# Notebook: an antibody Fv against a KTSC domain-containing protein

The binder covers a patch made of three pieces: a helix end crowded with tyrosines, the polar loop that follows it, and the edge of a neighboring strand pair. The target is a KTSC domain-containing protein from Bacteroidota, and the sequence used may be one domain of it. All structures and binding outcomes below were computed, none measured, so whether any design truly binds is unknown.

Target sequence: MQRIPLSSSRLASAGYDPATKTMEVEMHEGVIQYFDVPEEEFRKFLNAPSQGKHFYYYIEHNYECRKLEMA

Starting Fv, heavy and light chains: VH: QVQLVESGPALVKPTQTLTLTCSFSGFSLDDVLIKLSWIRQPPGKALEWLALINYNDRKLYSSSLKTRLTISKDTSKSQVVLTMTNMDPVDTATYYCARLTLDEEHMVGKTDLWGRGTLVTVSS VL: QPVLTQPPSASGTPGQRVTISCSGSSSNIGFTSVSWYQQVPGTAPKLLIYGNNLRASGVPDRFSGSKSATSASLAISGLQSEDEADYYCAASDLSTSPNFVFGGGTKLTVL

Co-folded model of the target and the binder:
């Protein structure tokens, strides 16, 4: 999945795959995939005044997720 | 004034469905900063997280128990309900309702309010 | 079996400093923040530390938390008899789906 850079101090980049409804966010500690995320939710996130606050309020602990493991 | 109270205690038989109600006061679940969780503790054993419900009705469940759990809320009644199917004697535990609050200053969550707990005994 | 590993017991004498360890993985402590709970037998857990090192309201500053890599530590300085309790660490675990996980608990005895 391709991710676009963000200006957030917490989130380095984010991306979305509408075919799988999967959102990815990159942080200092690694990359998390969030599942069953509506495309409208990702668009709101990208357009939010603060992507970090939007993520904290509306994404984190709202959707099932997994940390990506690099093999 | 701010409190959580679990229903019960309860005695259920194996295979029956447990329904627990958490009644809360002094805060609202329509607040994006507030989430409500269920956590259990078998006698003499460690804490185990079960489920969480968000203000917008989004839910998370323990992966090992997901097929047996349902969490729901009724904000107008100030209640959150946990249903657990197919109860077994190993599910005997104290069940806690707990509040997760998001600390905006530090952008981190804290489980800062716990109910007194309610004993659920599963016995034939 | 708890995902987070704690020693089953710890002890100290009044006035001493005690540490309780919590060992996890890159999918929990290494990625997410750690909380610590105190539980006096017969009572509900009480939050001591959240966000790795932040004290909950009303918690004395002799309680402190820290985290390094995939491990966390609770330190209690100036040990007092009322500190005799069970202590649990907790974190989110992101390995297959989000879970909140607890350590197995440490029974602290004040000698």
């Amino acid at each position: 999945m391709q991710r676009i850079p963000l200006s957030s101090s917490r989130l380095a980049s984010a991306g979305y795959d509408p075919a799988t409804k999967t959102m990815e966010v990159e942080m200092h500690e690694g990359v998390i995939q969030y599942f069953d995320v509506p495309e409208e939710e990702f668009r709101k996130f990208l357009n939010a005044p603060s992507q970090g606050k939007h993520f904290y309020y509306y994404i984190e602990h709202n959707y099932e997720c997994r940390k990506l493991e690099m093999a | 004034q701010v409190q959580l109270v679990e229903s019960g205690p309860a005695l259920v038989k194996p295979t029956q469905t447990l329904t627990l109600t958490c009644s809360f006061s002094g805060f609202s679940l329509d607040d994006v900063l507030i989430k409500l969780s269920w956590i259990r503790q078998p006698p003499g054993k460690a804490l185990e997280w079960l489920a969480l419900i968000n203000y917008n009705d989004r839910k998370l469940y323990s992966s090992s128990l997901k097929t047996r759990l349902t969490i729901s809320k009724d904000t107008s009644k100030s209640q959150v309900v946990l249903t657990m199917t197919n109860m077994d004697p190993v599910d005997t535990a104290t069940y806690y309702c707990a509040r997760l609050t998001l600390d905006e200053e530090h952008m981190v969550g804290k489980t800062d309010l716990w109910g007194r707990g309610t004993l659920v005994t599963v016995s034939s | 079996q708890p995902v987070l590993t704690q020693p089953p017991s710890a002890s100290g004498t009044p006035g001493q400093r005690v540490t309780i360890s919590c060992s996890g993985s890159s999918s929990n402590i290494g990625f997410t923040s750690v909380s610590w709970y105190q539980q006096v037998p017969g009572t509900a857990p009480k939050l001591l530390i959240y966000g790795n090192n932040l004290r909950a309201s009303g918690v004395p500053d002799r309680f402190s938390g820290s985290k390094s890599a995939t491990s966390a530590s609770l330190a209690i300085s100036g040990l007092q008899s009322e500190d005799e309790a069970d202590y649990y660490c907790a974190a989110s675990d992101l390995s297959t789906s989000p879970n909140f996980v607890f350590g197995g608990g440490t029974k602290l005895t004040v000698l």

Numbering runs sequentially along each chain. In the starting model, the heavy chain sat over target Tyr56, Tyr57 and Tyr58 and the loop from His61 to Glu64. Its Lys66 formed a salt bridge with target Glu64. The light chain covered the strands, with Phe31 spread over target Met27, Glu29, Gly30, Ile32 and Lys67. This design was the first baseline.

## 1. Heavy-chain Lys35Arg + Leu102Asp + Asp103Glu

Lys35 lay against target His61 and Leu102 against target Tyr56; Asp103 had no lasting contact. The variant was far less likely to bind, by the model, and the baseline stood. No reliable placement came back, so new contacts cannot be read. An acid at 102 in place of a greasy side chain facing a tyrosine may have hurt, but the three swaps were not separated.

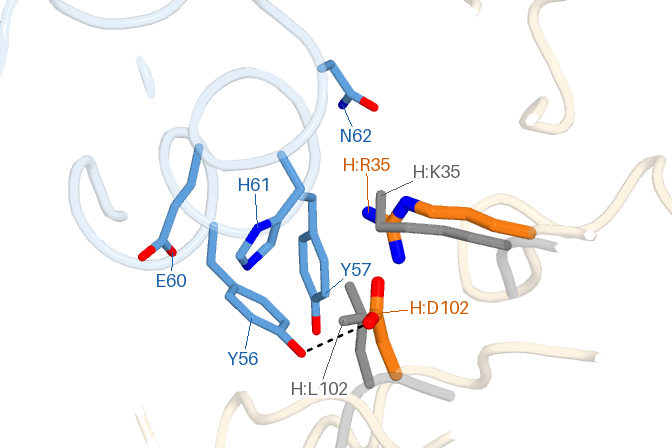
Heavy-chain Lys35Arg and Leu102Asp near target Tyr56, Tyr57, Glu60, His61 and Asn62, with old side chains gray, new ones orange and target residues blue. These views use one predicted model apiece and draw its polar contacts as dashes; the description keeps to bonds found in a majority of the models.

## 2. Heavy-chain Glu104Phe + Met107Phe + Val108Phe

Glu104 hydrogen-bonded to target Tyr57 and rested on it, Met107 covered target Lys53 and Tyr56, and Val108 grazed Tyr56. Together the swaps were predicted to be severely damaging, and the baseline was kept. Phe104 lost the hydrogen bond but still touched Tyr57, Phe107 kept both neighbors, and the backbones of Phe108 and Asp103 each hydrogen-bonded to Tyr56. Those contacts do not explain so large a drop; crowding by three bulky rings is one possibility.

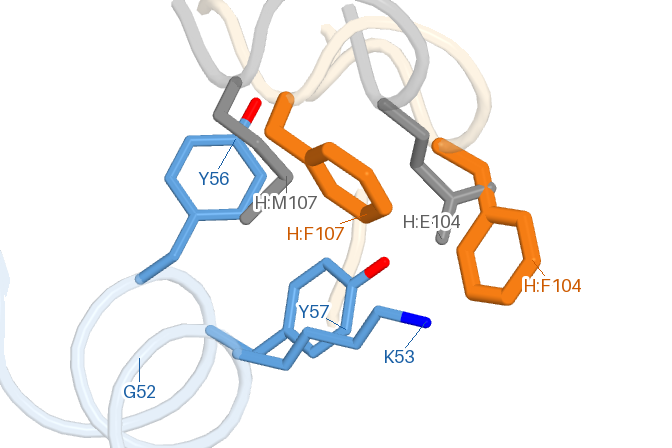
Heavy-chain Met107Phe and Glu104Phe beside target Gly52, Lys53, Tyr56 and Tyr57.

## 3. Heavy-chain Val32Thr + Asn54His, light-chain Gly30Glu

Heavy-chain Val32 packed against target Tyr57 and Tyr58. Asn54 hydrogen-bonded to the backbone of target His61 and touched Asn62, while light-chain Gly30 brushed target Glu29. This variant scored far below the baseline, which was retained. The model could not place the new side chains with confidence. Light-chain Glu30 would put a negative charge near target Glu29, a plausible source of repulsion, though its share of the loss is unknown.

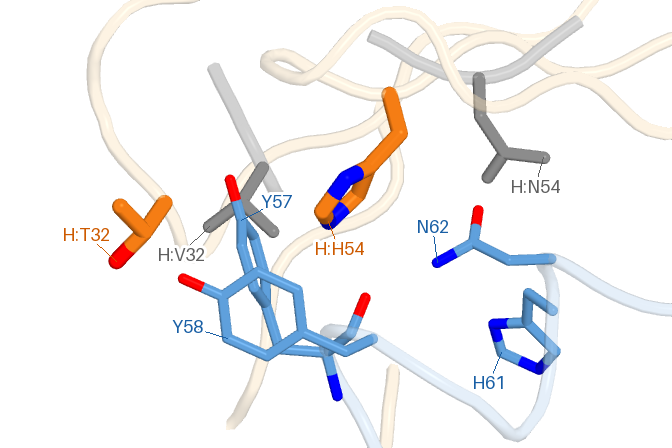
Heavy-chain Asn54His and Val32Thr near target Tyr57, Tyr58, His61 and Asn62.

## 4. Light-chain Phe100Trp

Phe100 packed on target His61. The larger ring scored about level with the baseline, which was left unchanged. Trp100 held the same contact, which suggests that either aromatic side chain can serve here.

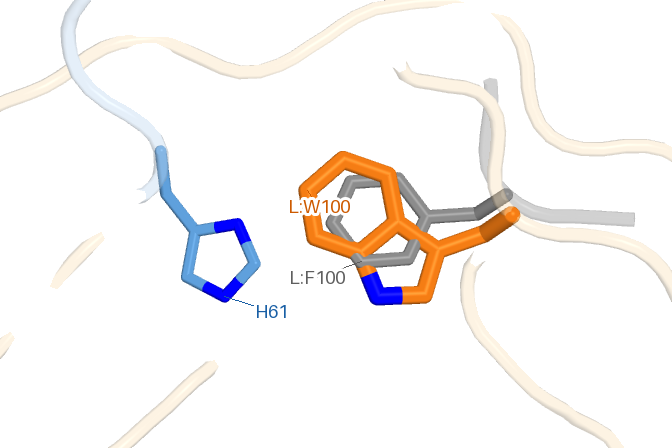
Light-chain Phe100Trp against target His61.

## 5. Heavy-chain Asn56Phe + Val108Met

Asn56 skimmed target Asn62, and Val108 skimmed target Tyr56. The pair was predicted to destabilize the complex strongly and was not carried forward. Neither new residue had a dependable position. A large greasy ring at 56, near a polar asparagine, may be a poor match, but the pair leaves the cause unresolved.

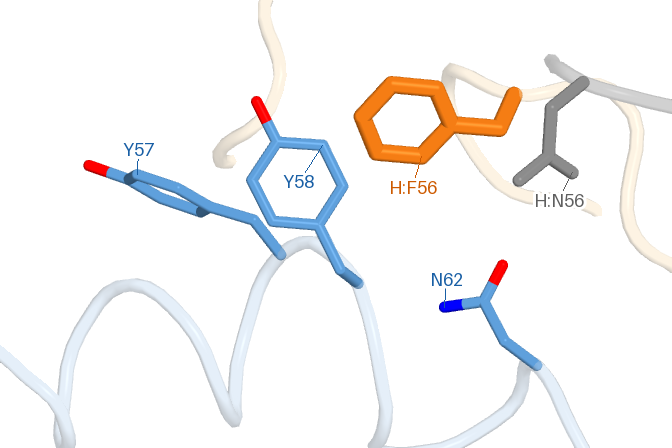
Heavy-chain Asn56Phe near target Tyr57, Tyr58 and Asn62.

## 6. Light-chain Ser33Asp + Leu54Ile + Asn99Gln

None of the three original residues had a steady contact with the target, and Asn99 was no exception. The variant was far less likely to bind, by the model, so the baseline remained. The new residues made no steady contacts either. Instead the heavy chain shifted: Lys35 packed on target Tyr56 and hydrogen-bonded to the backbones of Tyr56 and Glu60, while Glu104 lost Tyr57 and Met107 lost Tyr56. Those lost tyrosine contacts may be part of the cost.

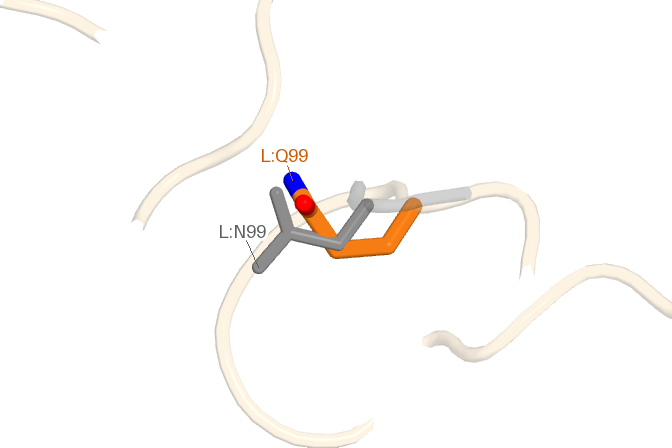
Light-chain Asn99Gln, with no target residue close enough to be drawn.

## 7. Light-chain Asn99Arg

Asn99 again started without a steady partner. This single swap was predicted to be advantageous, and the variant became the new baseline. The Arg99 side chain hydrogen-bonded to the backbones of target Glu60 and Tyr63. Heavy-chain Lys35 gained a hydrogen bond to Asn62, Leu102 reached His61, and the Asp103 backbone bonded to Tyr56. In exchange, Asn54 lost its bond to the His61 backbone, Arg58 lost Asn62 and Leu60 lost His61. Arginine's length and hydrogen-bonding capacity probably let it reach the loop.

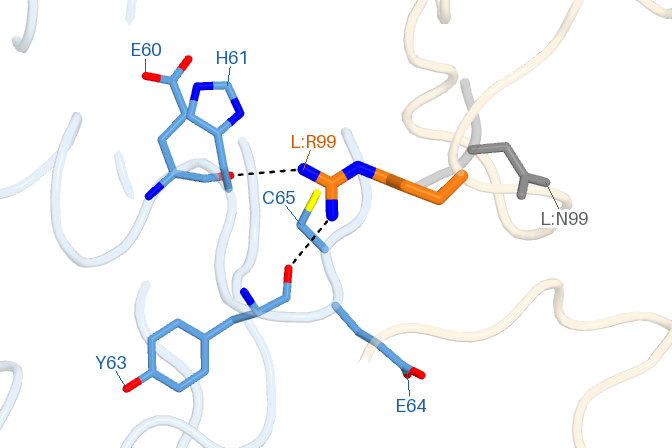
Light-chain Asn99Arg near target Glu60, His61, Tyr63, Glu64 and Cys65.

## 8. Heavy-chain Asn54Gln, light-chain Phe31Ile

Heavy-chain Asn54 now packed on target Asn62, and light-chain Phe31 still covered Met27, Glu29, Gly30, Ile32 and Lys67. The variant scored far below the baseline and was dropped. Neither new side chain could be placed reliably. Isoleucine lacks the broad ring that spanned the strands, which may matter, but Asn54Gln could also have contributed.

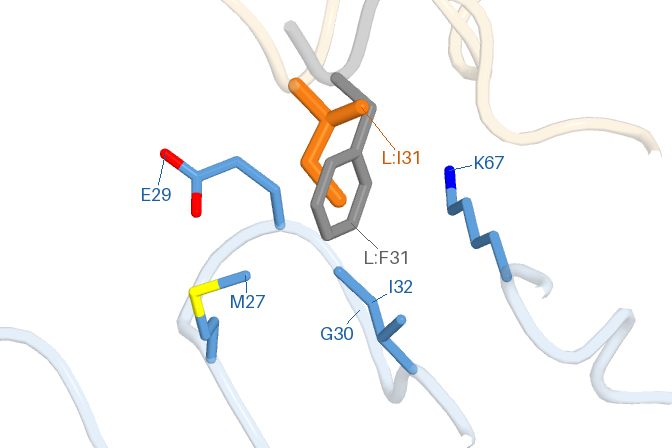
Light-chain Phe31Ile over target Met27, Glu29, Gly30, Ile32 and Lys67.

## 9. Heavy-chain Asn54Ile, light-chain Phe31Met + Ser95Phe

The first two positions had the contacts just described; light-chain Ser95 had none that lasted. Together these swaps were predicted to be damaging, and the baseline did not move. Ile54 stayed on target Asn62, and Phe95 found Glu69. Met31 kept Glu29, Ile32 and Lys67 but gave up Met27 and Gly30. Heavy-chain Leu60 gained Asn62, while light-chain Leu94 lost its packing on Lys67. The thinner strand coverage is a likely, unproven contributor.

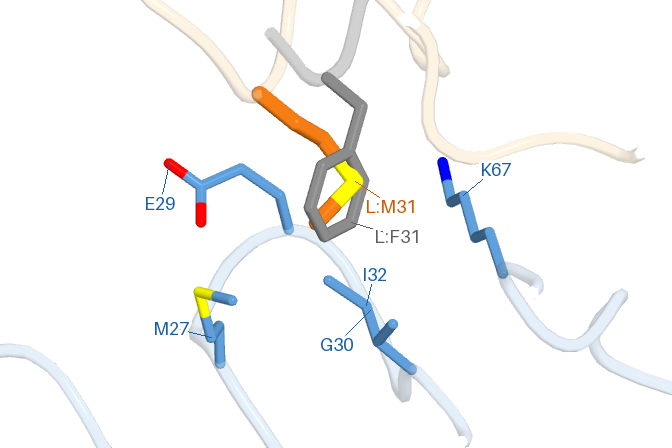
Light-chain Phe31Met over target Met27, Glu29, Gly30, Ile32 and Lys67.

## 10. Heavy-chain Lys35Arg + Leu100Phe

Lys35 packed on target His61 and hydrogen-bonded to Asn62; Leu100 had no steady contact. By the model this variant was more likely to bind, and it replaced the baseline. Arg35 kept the bond to Asn62 and added one to the backbone of Tyr57, while Phe100 packed on His61. Asn54 exchanged packing on Asn62 for a hydrogen bond, Leu60 gained Asn62, and Tyr55 lost its packing on Tyr58. Added hydrogen bonding and an aromatic surface both fit the gain, but their shares are unknown.

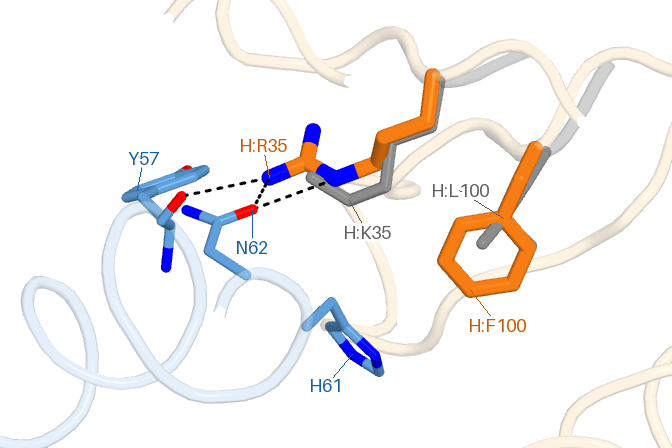
Heavy-chain Lys35Arg and Leu100Phe near target Tyr57, His61 and Asn62.

## 11. Heavy-chain Tyr55Pro + Leu102Gln

Tyr55 lightly touched target Tyr57, Tyr58 and Asn62, while Leu102 packed on Tyr56, Tyr57 and His61. The double variant was predicted to destabilize the complex severely; the baseline held. Pro55 touched nothing steadily. Gln102 hydrogen-bonded to the backbone of Tyr56 and stayed on Tyr56 and His61, but lost Tyr57. Asn54 gained packing on Asn62, and Leu60 lost it. A polar side chain may suit this aromatic pocket less well than leucine, though the loss of Tyr55 confounds the reading.

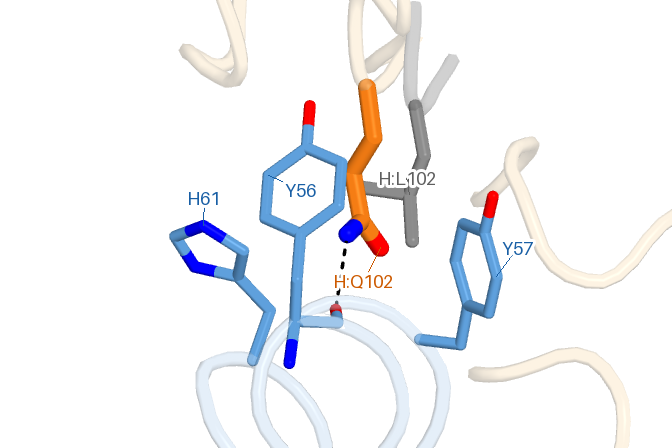
Heavy-chain Leu102Gln near target Tyr56, Tyr57 and His61.

## 12. Heavy-chain Met107Leu

Met107 packed on target Lys53 and Tyr56. Its replacement was predicted to be tolerated, with essentially no change, and the baseline stayed. Leu107 kept Tyr56 but not Lys53. The greasy contact with the tyrosine may be the part that counts.

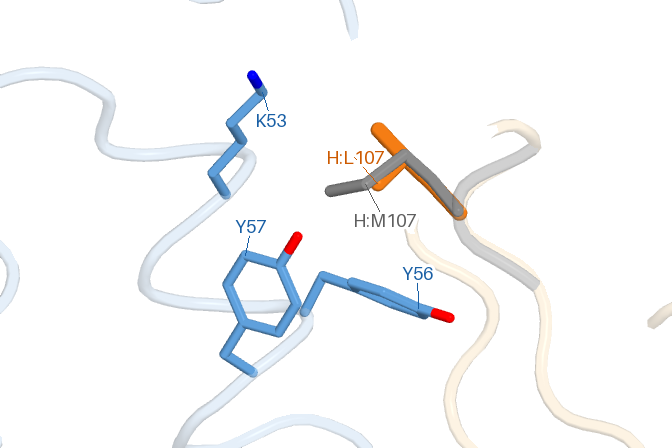
Heavy-chain Met107Leu near target Lys53, Tyr56 and Tyr57.

## 13. Heavy-chain Val32Glu + Leu33Ile + Leu52Phe

Val32 packed on target Tyr58, Leu33 on Tyr57, and Leu52 grazed His61. The variant was less likely to bind, by the model, and was set aside. Glu32 packed on Tyr58 and hydrogen-bonded to it, and Ile33 kept Tyr57. Phe52 lost its light touch, and Leu60 lost Asn62. The new hydrogen bond evidently did not offset the total cost; placing a charge among tyrosines may be part of it.

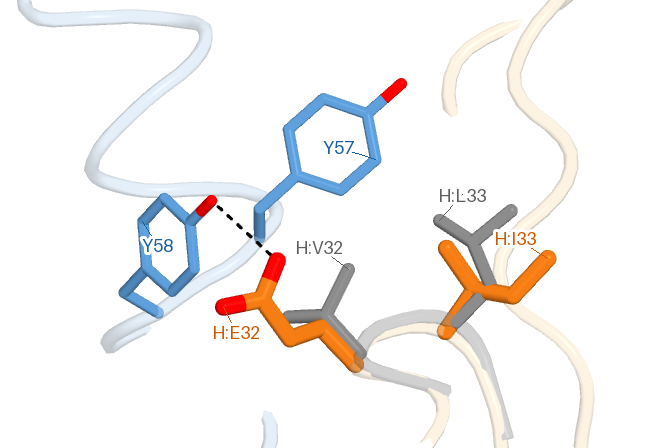
Heavy-chain Val32Glu and Leu33Ile near target Tyr57 and Tyr58.

## 14. Heavy-chain Val32Ile

Val32 packed on target Tyr58. Isoleucine scored roughly even with the baseline, which was not replaced. Ile32 touched both Tyr57 and Tyr58, but Arg35 lost its bond to the Tyr57 backbone and Leu60 lost Asn62. These gains and losses may simply have balanced.

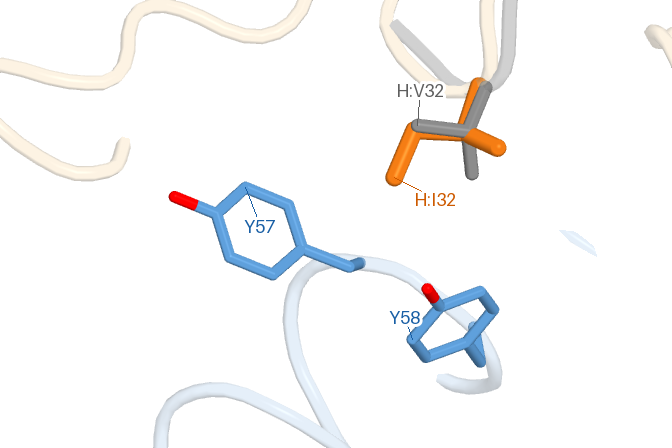
Heavy-chain Val32Ile near target Tyr57 and Tyr58.

## 15. Heavy-chain Phe100Pro + Gly109Leu, light-chain Arg99Met

Heavy-chain Phe100 packed on target His61, Gly109 brushed Tyr56, and light-chain Arg99 hydrogen-bonded to the backbone of Glu60. The variant scored below the baseline, which was kept. Pro100 and Met99 had no steady contacts, and Leu109 only grazed Tyr56 and His61. Arg35 lost the Tyr57 backbone, and light-chain Phe31 lost Gly30. Methionine cannot replace arginine's charged, hydrogen-bonding group, one likely part of a combined loss.

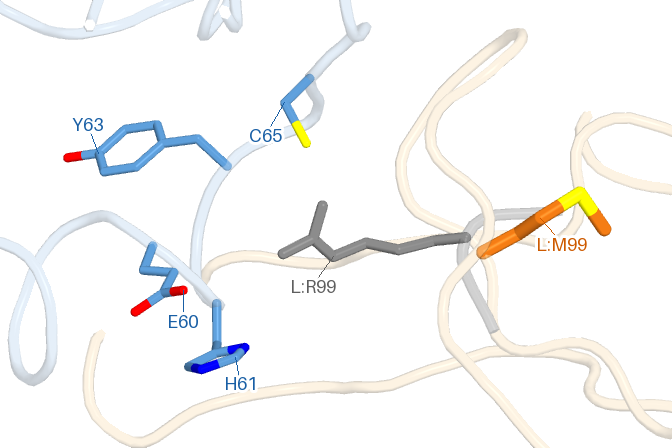
Light-chain Arg99Met near target Glu60, His61, Tyr63 and Cys65.

## 16. Light-chain Ser95Arg

Ser95 had no steady target contact. The swap was predicted to be neutral, so the baseline was unchanged. Arg95 barely reached target Arg66. With such a faint contact between like charges, little benefit would be expected.

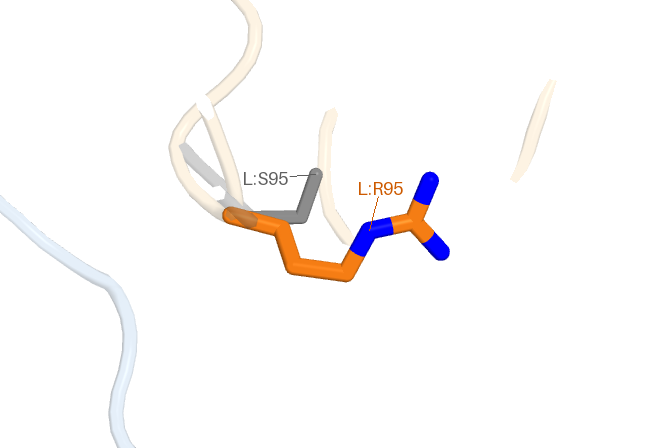
Light-chain Ser95Arg, with no target residue close enough to be drawn.

## 17. Heavy-chain Asn56Asp + Met107Leu, light-chain Pro98Asp

Met107 packed on target Lys53 and Tyr56; Asn56 and light-chain Pro98 had no steady contacts. The combination was predicted to stabilize the complex and became the baseline. Leu107 kept only Tyr56, and neither aspartate touched the target steadily. Elsewhere, heavy-chain Tyr55 bonded to Asn62, light-chain Ser26 to Lys67, and the Ser97 side chain to the backbone of Cys65. Met107Leu alone had been neutral, so the gain probably involves an aspartate or the combination; the contacts do not settle which.

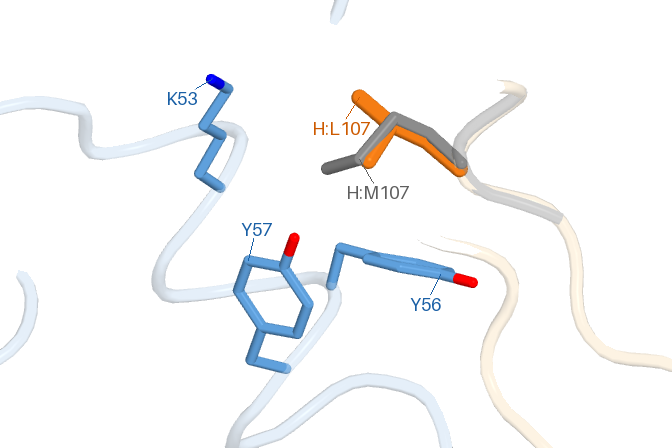
Heavy-chain Met107Leu near target Lys53, Tyr56 and Tyr57.

## 18. Heavy-chain Phe100Trp + Gly109Leu, light-chain Leu94Glu

Heavy-chain Phe100 packed on target His61, and Gly109 grazed Tyr56. Light-chain Leu94 packed on Ile32 and Lys67 and shared a backbone-to-backbone hydrogen bond with Lys67. The variant was less likely to bind, by the model, and the baseline survived. Trp100 only skimmed His61, while Leu109 packed there. Glu94 kept the backbone bond and Ile32, and gained Cys65, but lost its packing on Lys67 and sat near the like-charged Glu60. Val32, Tyr55 and Leu60 gained contacts with Tyr57, Tyr58 and His61 respectively; Leu102 lost Tyr56 and His61, and Asp103 lost its backbone bond to Tyr56. Charge repulsion at 94 may have contributed.

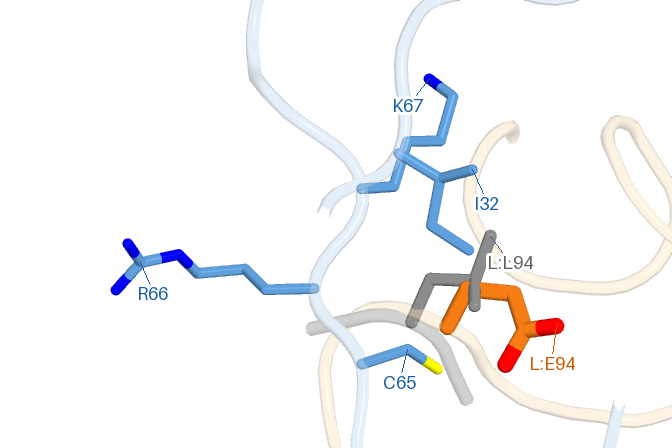
Light-chain Leu94Glu near target Ile32, Cys65, Arg66 and Lys67.

## The best design and what this target wants

The best design was the variant from entry 17, predicted to be far more likely to bind than the starting Fv. It carries heavy-chain Lys35Arg, Leu100Phe, Asn56Asp and Met107Leu, with light-chain Pro98Asp and Asn99Arg.

Final Fv, heavy and light chains: VH: QVQLVESGPALVKPTQTLTLTCSFSGFSLDDVLIRLSWIRQPPGKALEWLALINYDDRKLYSSSLKTRLTISKDTSKSQVVLTMTNMDPVDTATYYCARFTLDEEHLVGKTDLWGRGTLVTVSS VL: QPVLTQPPSASGTPGQRVTISCSGSSSNIGFTSVSWYQQVPGTAPKLLIYGNNLRASGVPDRFSGSKSATSASLAISGLQSEDEADYYCAASDLSTSDRFVFGGGTKLTVL

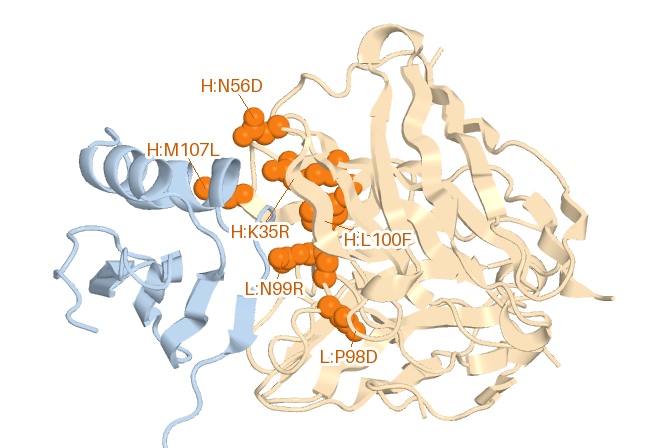
The whole final complex, with the target pale blue, the binder pale orange and the side chains that differ from the start shown as orange spheres.

The predictions favor greasy heavy-chain side chains over the target's tyrosines. At 32, valine and isoleucine were equivalent; variants with threonine or glutamate there did worse, always alongside other swaps. At 107, leucine matched methionine. Leucine at 102 is the safer choice, since both variants with polar replacements fell sharply, though neither tested that position alone.

Around the loop, the clearest lesson is arginine at light-chain 99, whose side chain reaches the target's backbone; it helped as a single swap. Heavy-chain Arg35 and Phe100 were favored as a pair, bonding to Tyr57 and Asn62 and covering His61. Light-chain 100 accepted either phenylalanine or tryptophan. Keeping heavy-chain Asn54 is prudent, because every variant that changed it did worse, again in combinations.

On the strands, light-chain Phe31 and Leu94 offer broad, greasy coverage, and the variants that replaced them lost ground. The predictions advise against adding acids near target Glu29 or Glu60, but not against acids everywhere: aspartates at heavy-chain 56 and light-chain 98 belonged to a favored combination. Their separate effects remain open.